# Minibinder variants against a Plectus sambesii saposin B-type protein

The target was a saposin B-type domain-containing protein from the nematode Plectus sambesii, and the sequence used may be one domain of it. The site was a helical surface with adjoining loops, made up of both hydrophobic and charged residues.

Target sequence: MKVLIVLAVLCAFVYAKPQEKGLGEEIECDLCHYFGPTLEDWADKELSEIDDFMKAECRMIPFIADKCVQWVADHLDEIVILLKTDECISGCIACNKVCGCDFTNCKPSCRKECPSC

Starting minibinder, 92 residues: SEEEIEAKKKEFGKFYDGIALIMKDVLKNPPKKRELIELYLRIAQKILKHLKKLEGKGELPLNNPESPPSIPIKDAIKIQESIVEKLKKLLQ

Predicted complex (target, then binder):
């Protein structure tokens, strides 16, 4: 493999390499369980409306308000894209997938309006 | 490594001290929203998991000026176990 290809592969491994999550990142996974229903209920809204609502909800949660707001800023757009492109994915699963979290214990595992659920 | 352990203790000291104070207030005046109690339980369980990885490794530095400069990790575990159990009872 040429040196440029090896360097590109190594850079991809650095970006994509799974790392043991710290406590702060594990809390982001917990936010996915908390906000899952909200994400589903608001999936058809404009991104800015969802962003404003969720950040307002974040600010009402003691000690994690700032981390929650930053988490919305970092991830919401990808979560919403996934929710808008997959009509059956649950909010919990979409959020955990985007955040690199375990989604196998999400409940519900699909949206209520999905025919195959 | 010992450097990784000390860095992890320092990071946890910040989280543990702040969260323990807030959890005491939450337990005195629980939120009405069940989903928020579930969020706090998930966070509390993760803190307990990480503290247990540090069991036997001395003391946890704390960062609040009103707190002692450190707490034995075994005592932090006992406090955190109590918080987890009380949160579970709120959900029963």
């Amino acid at each position: 493999m040429k040196v440029l290809i090896v360097l590109a592969v190594l850079c991809a491994f650095v970006y994509a390499k799974p790392q043991e999550k710290g406590l702060g990142e594990e809390i982001e996974c917990d936010l996915c369980h908390y906000f899952g229903p909200t994400l589903e209920d608001w999936a058809d809204k404009e991104l800015s409306e969802i962003d404003d609502f969720m950040k307002a909800e974040c600010r009402m949660i003691p000690f994690i308000a700032d981390k929650c707001v930053q988490w919305v800023a970092d991830h919401l757009d990808e979560i919403v894209i996934l929710l808008k492109t997959d009509e059956c994915i649950s909010g919990c699963i979409a959020c955990n997938k985007v955040c690199g979290c375990d989604f196998t214990n999400c409940k519900p595992s699909c949206r209520k309006e999905c025919p195959s659920c | 490594s010992e450097e990784e352990i000390e860095a992890k203790k320092k990071e946890f000291g910040k989280f543990y001290d702040g969260i323990a104070l807030i959890m005491k207030d939450v337990l005195k005046n629980p939120p009405k929203k069940r989903e928020l109690i579930e969020l706090y339980l998930r966070i509390a369980q993760k803190i307990l998991k990480h503290l247990k990885k540090l069991e036997g490794k001395g003391e946890l530095p704390l960062n609040n000026p009103e707190s002692p400069p450190s707490i034995p990790i075994k005592d932090a575990i006992k406090i955190q176990e109590s918080i987890v159990e009380k949160l579970k009872k709120l959900l029963q």

The site covered two stretches of the target, E20 to Y34 and E57 to K67, and the binder faced them with its first two helices and the loop between. Nothing was measured in a lab: the structures were predicted, and each effect was judged from the computed interface. Every variant was built on and compared with the current lead, initially the starting design. Residues below are the binder's unless marked as the target's.

1. K46→Y/I47→V changed neighbors in helix 2. K46 had lain against target E26 and formed a salt bridge with target D30, while I47 had touched target L23. The calculation strongly disfavored the pair. The variant could not be placed reliably on the target, so its contacts were unknown. Losing a positive charge beside two acidic residues was a plausible cause, though the shorter valine may also have mattered.

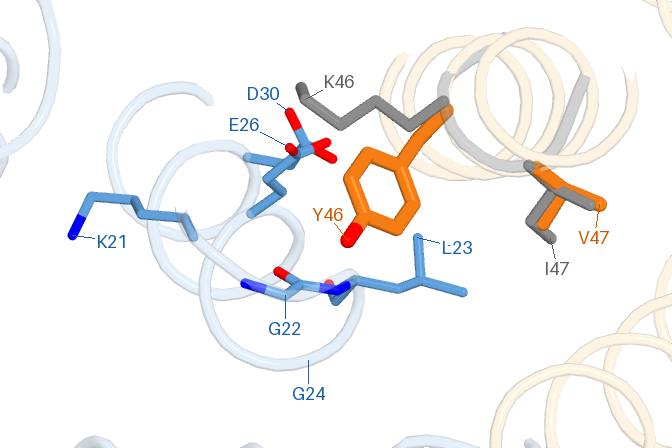
K46→Y/I47→V overlaid on the lead's pose near target L23, E26 and D30, with old side chains in gray, new ones in orange and target residues in blue. Here and below, any dashes link polar atoms that lie close in one sampled model; a bond that most other predictions lack is treated as absent in the text.

2. R42→Y/K46→Y put tyrosines on successive turns of helix 2, where R42 had met target D30 and H33, and K46 target E26 and D30. This variant was also heavily disfavored and gave no dependable pose. Tyrosine is bulky and neutral, so the substitutions probably left the target's acidic patch without a countercharge.

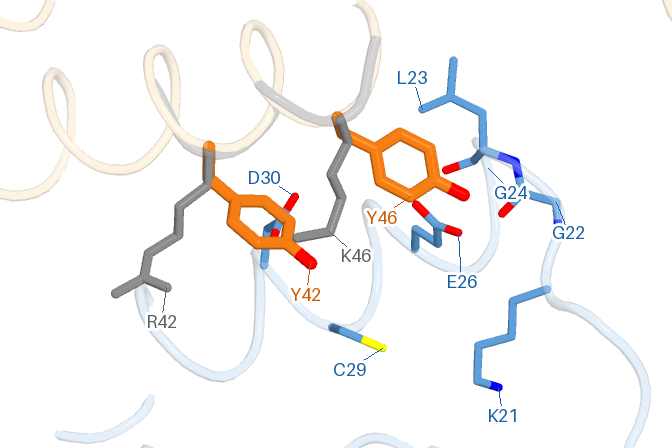
R42→Y/K46→Y overlaid on the lead's pose, with target E26, C29 and D30.

3. Y40→F/N64→L removed the hydroxyl from a helix 2 tyrosine that rested on target I61, and replaced a loop asparagine with no consistent target contact. The calculation disfavored the combination. Its binding geometry was uncertain, and the earlier contacts did not show which substitution was responsible.

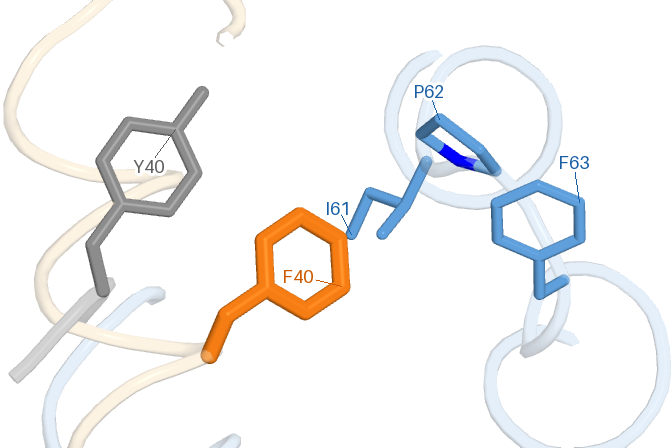
Y40→F beside target I61, P62 and F63.

4. L39→Y/K46→Y enlarged a helix 2 leucine seated among target D30, L31, Y34 and I61, and replaced the lysine paired with target D30. The result was strongly disfavored, with no trustworthy model of the complex. Tyrosine may have crowded the leucine's niche. However, every variant containing K46→Y had fared badly, which cast suspicion on that substitution without isolating it.

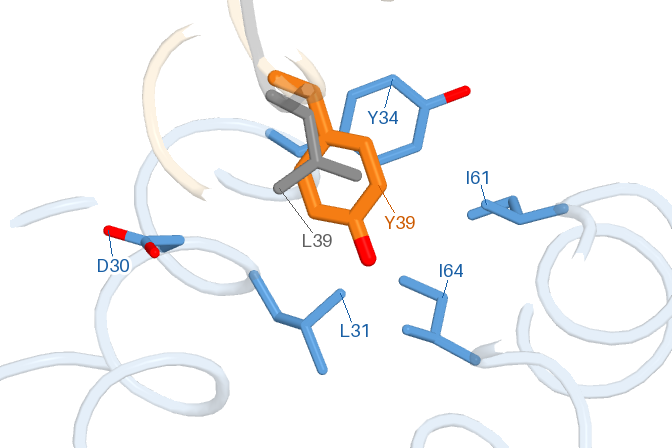
L39→Y overlaid on the lead's pose among target D30, L31, Y34, I61 and I64.

5. K33→I altered the loop before helix 2. The lysine had lain against target Y34, hydrogen-bonded to it and made a salt bridge with target E57. This single substitution was strongly disfavored by the calculation, and no reliable pose emerged. Isoleucine can supply neither polar interaction, which suggested that the lysine's charged tip helped anchor the loop.

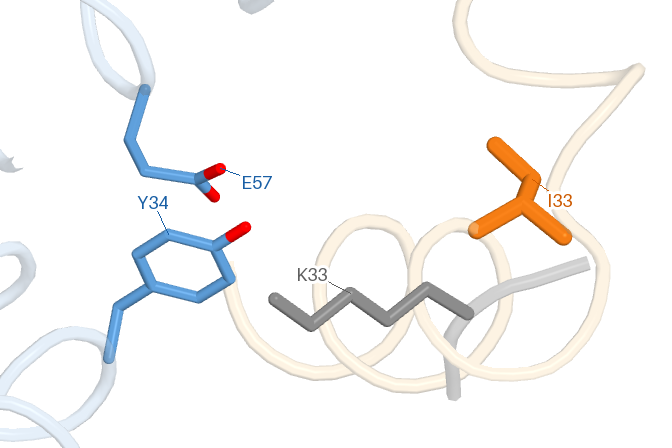
K33→I overlaid on the lead's pose, with target Y34 and E57.

6. I22→H replaced a helix 1 residue that touched P62 and F63 in a target loop. The calculation favored it, and it became the current lead. Histidine kept both contacts, while L39 lost touch with target I61. A flat, partly polar ring may suit the proline and phenylalanine better than a branched aliphatic chain does, but the contacts alone did not explain the gain.

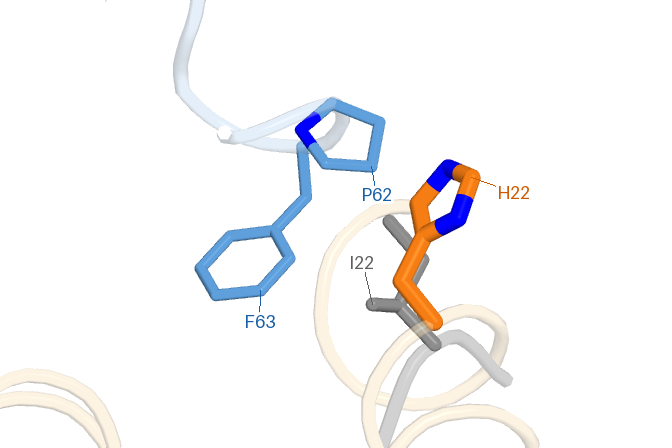
I22→H next to target P62 and F63.

7. L39→V/Y40→R changed two helix 2 residues, the first in contact with target D30, L31 and Y34, the second by now with target I61 and F63. The pair was disfavored by a wide margin, and the binder's placement was unresolved. Valine may have been too short to fill the leucine's space, and arginine would have brought a charge to a hydrophobic loop. Either could account for the result.

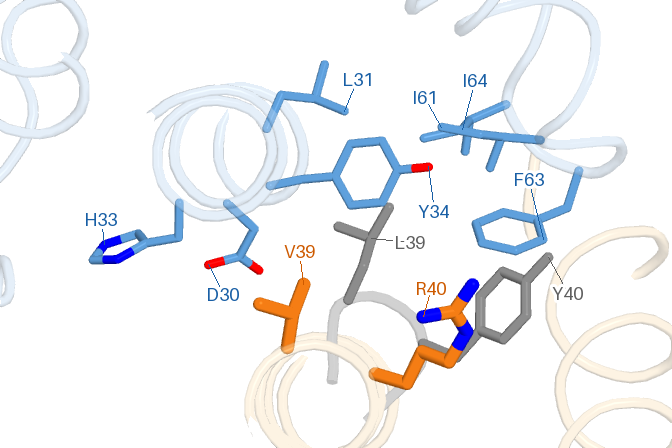
L39→V/Y40→R with target D30, L31, Y34, I61 and F63.

8. F15→Y/I19→F modified helix 1, where F15 had contacted target L23 and K67 in the current lead, and I19 target F63. Strongly favored by the calculation, this variant took over as the lead. Y15 kept the old contacts and also reached target G24, I27 and I64, spanning both stretches of the site, while F19 stayed on target F63. Broader packing at position 15 and ring-to-ring contact at position 19 were both plausible contributors, and their shares could not be separated.

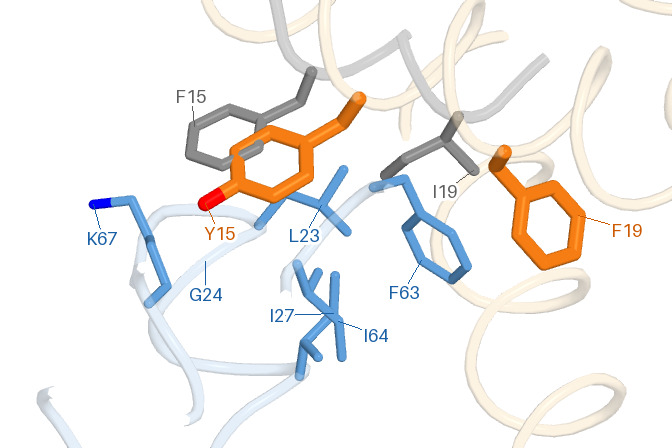
F15→Y/I19→F with target L23, G24, I27, F63, I64 and K67.

9. K33→I was applied to the new lead, in which the lysine still engaged target Y34 and E57. Again the calculation strongly disfavored it, and the complex could not be modelled with confidence. The changes in helix 1 apparently could not make up for losing the loop's hydrogen bond and salt bridge.

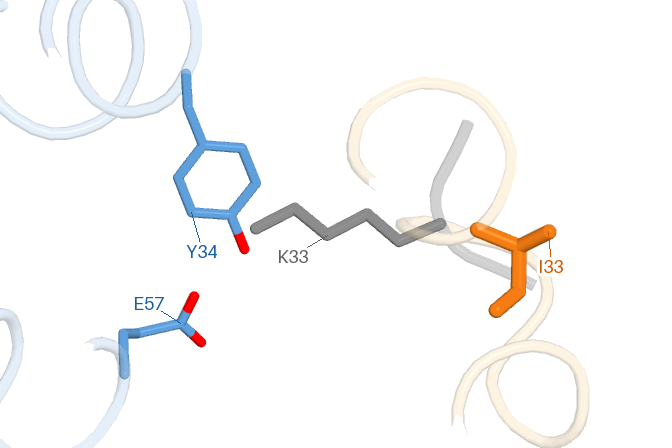
K33→I superimposed on the lead's pose beside target Y34 and E57.

10. F12→V/K49→N shrank a helix 1 residue lying on target L23 and replaced a helix 2 lysine that formed a salt bridge with target E26. The variant was favored, and both substitutions were carried forward. V12 still touched target L23, N49 had no persistent partner, and Y15 lost its contact with target K67. These contacts offered no clear reason for the gain. Valine may have fitted more easily, and the salt bridge may have been dispensable because K46 and H50 also met target E26.

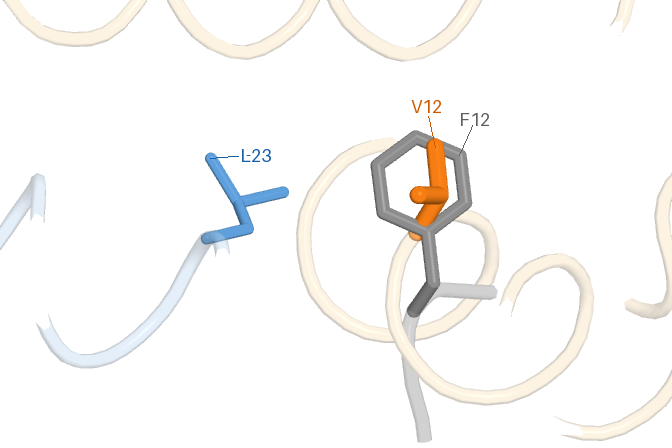
F12→V beside target L23.

11. H22→K/Y40→W changed residues in both helices facing the target loop: H22 had touched target P62 and F63, and Y40 target F63. The calculation disfavored this pair. K22 kept only target F63, whereas W40 spread over target I61, P62 and F63. Helix 2 gained other contacts, including a hydrogen bond from K46 to the backbone of target E26, but Y15 lost target I64 and I43 lost target F63. The large tryptophan may have displaced useful packing, or lysine may have been a poor substitute for the histidine ring.

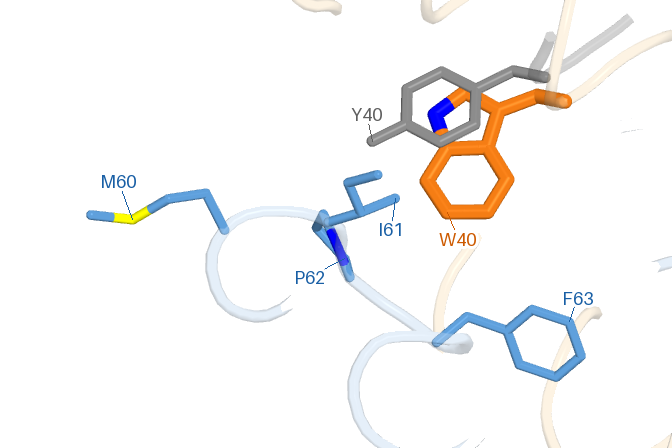
Y40→W with target M60, I61, P62 and F63.

12. R42→E/I43→L altered the middle of helix 2. R42 had contacted target D30 and hydrogen-bonded to target H33, and I43 had rested on target I27 and F63. The variant was disfavored. E42 lost the histidine contact and placed a negative charge close to target D30. L43 kept the old partners and added target D30, and K46 gained a hydrogen bond to the target backbone, but Y40 lost target F63. Charge repulsion was the likeliest explanation, although the leucine's effect was not tested alone.

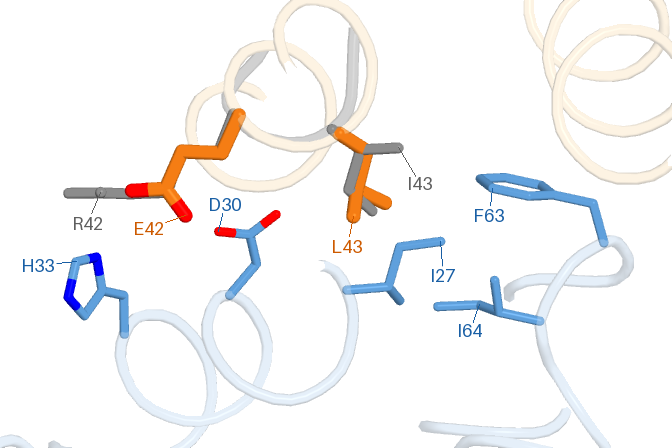
R42→E/I43→L with target I27, D30, H33 and F63.

13. K8→E/K33→R reversed a helix 1 charge that had no regular target partner, and exchanged the loop lysine that held target Y34 and E57. The calculation was essentially indifferent, so the lead was retained. E8 remained unengaged, and R33 reproduced the lysine's packing, hydrogen bond and salt bridge. Set against the isoleucine variants, this suggested that position 33 needed a long, positive hydrogen-bond donor, with either basic residue serving.

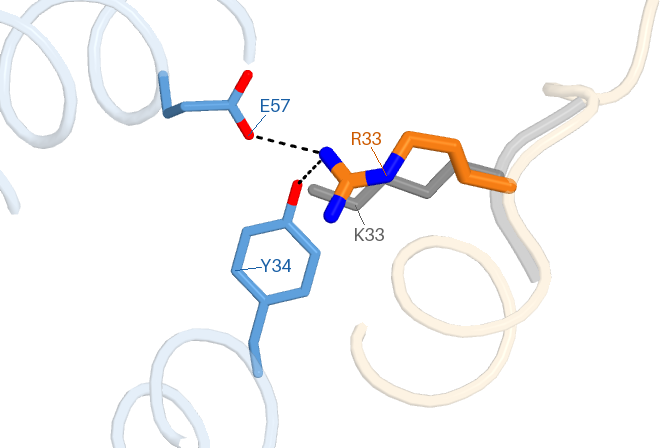
K33→R with target Y34 and E57.

14. E11→D shortened a helix 1 glutamate that lay against target L23. It was neither favored nor disfavored, and was not kept. Aspartate only grazed the leucine, implying that this contact contributed little.

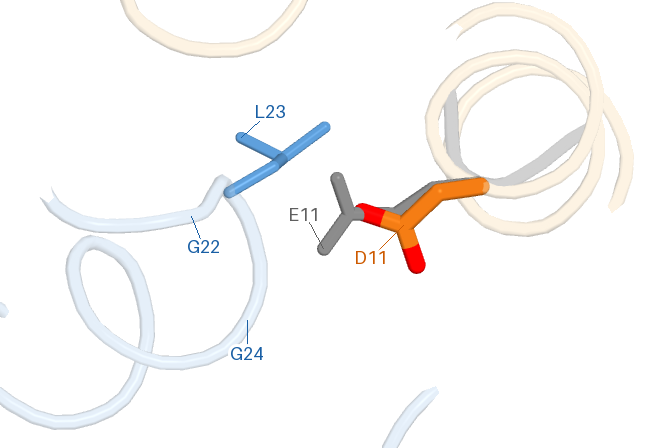
E11→D near target G22, L23 and G24.

15. E38→D shortened a helix 2 residue with no lasting target contact. The calculation placed it about level with the current lead, which stayed unchanged. D38 found no partner either, as might be expected for a conservative substitution outside the contact surface.

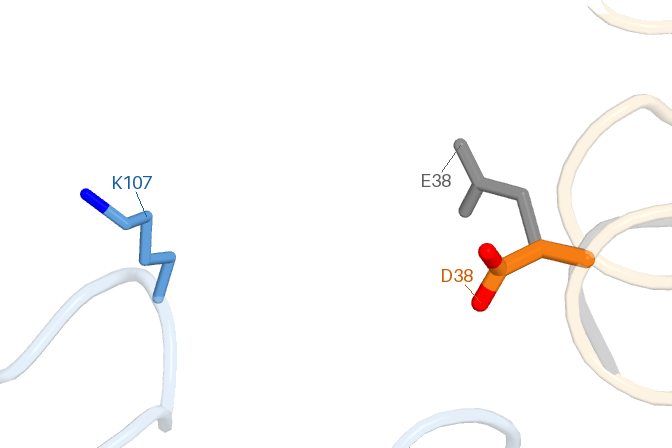
E38→D shown with target K107.

16. E11→F/G18→L added hydrophobic bulk to helix 1, where E11 had touched target L23 and G18 had only brushed target F63. The combination was disfavored by the calculation. F11 reached target L23 and G24, and L18 settled against target F63, but Y15 lost target I64. That contact had also disappeared in variant 11, so the added bulk may have shifted the helix away from a better fit.

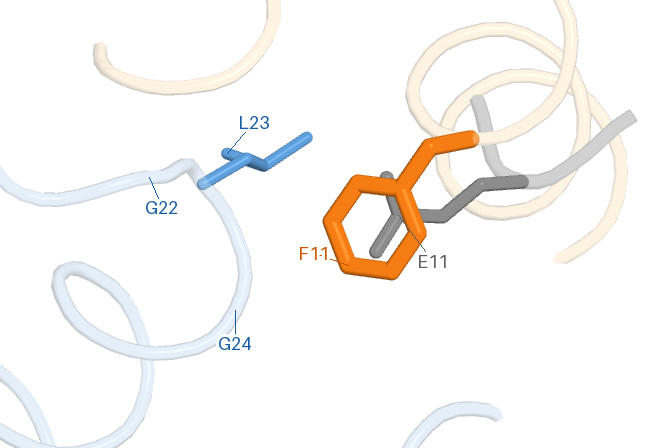
E11→F near target G22, L23 and G24.

The best design overall was variant 10, which carried F12→V/F15→Y/I19→F/I22→H/K49→N. The calculation strongly favored it over the starting design, and its interface was predicted with confidence.

Final sequence: SEEEIEAKKKEVGKYYDGFALHMKDVLKNPPKKRELIELYLRIAQKILNHLKKLEGKGELPLNNPESPPSIPIKDAIKIQESIVEKLKKLLQ

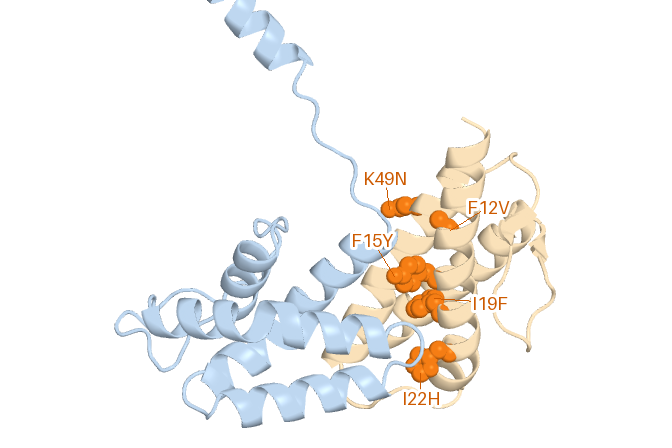
The whole final complex, with the target in pale blue, the binder in pale orange and side chains that differ from the start as orange spheres.

Against this target, the predictions favored a binder that covered the hydrophobic surface from target L23 and I27 across to the loop at target P62, F63 and I64. Helix 1 did so with rings: tyrosine at 15 and phenylalanine at 19, which were favored together, and histidine at 22. A small hydrophobic residue sufficed at 12. Helix 2 completed the packing with leucine at 39, tyrosine at 40 and isoleucines at 43 and 47, although these positions were only varied in paired substitutions.

For the polar part of the site, the predictions favored lysine or arginine at 33, facing target Y34 and E57, and positive side chains at 42 and 46 near target D30. The salt bridge at 49 appeared expendable, and positions 8 and 38 tolerated the changes tried. The calculation argued against an aliphatic residue at 33, against neutral or acidic replacements for the basic residues beside target D30, and against extra bulk that added contacts while disturbing the existing packing.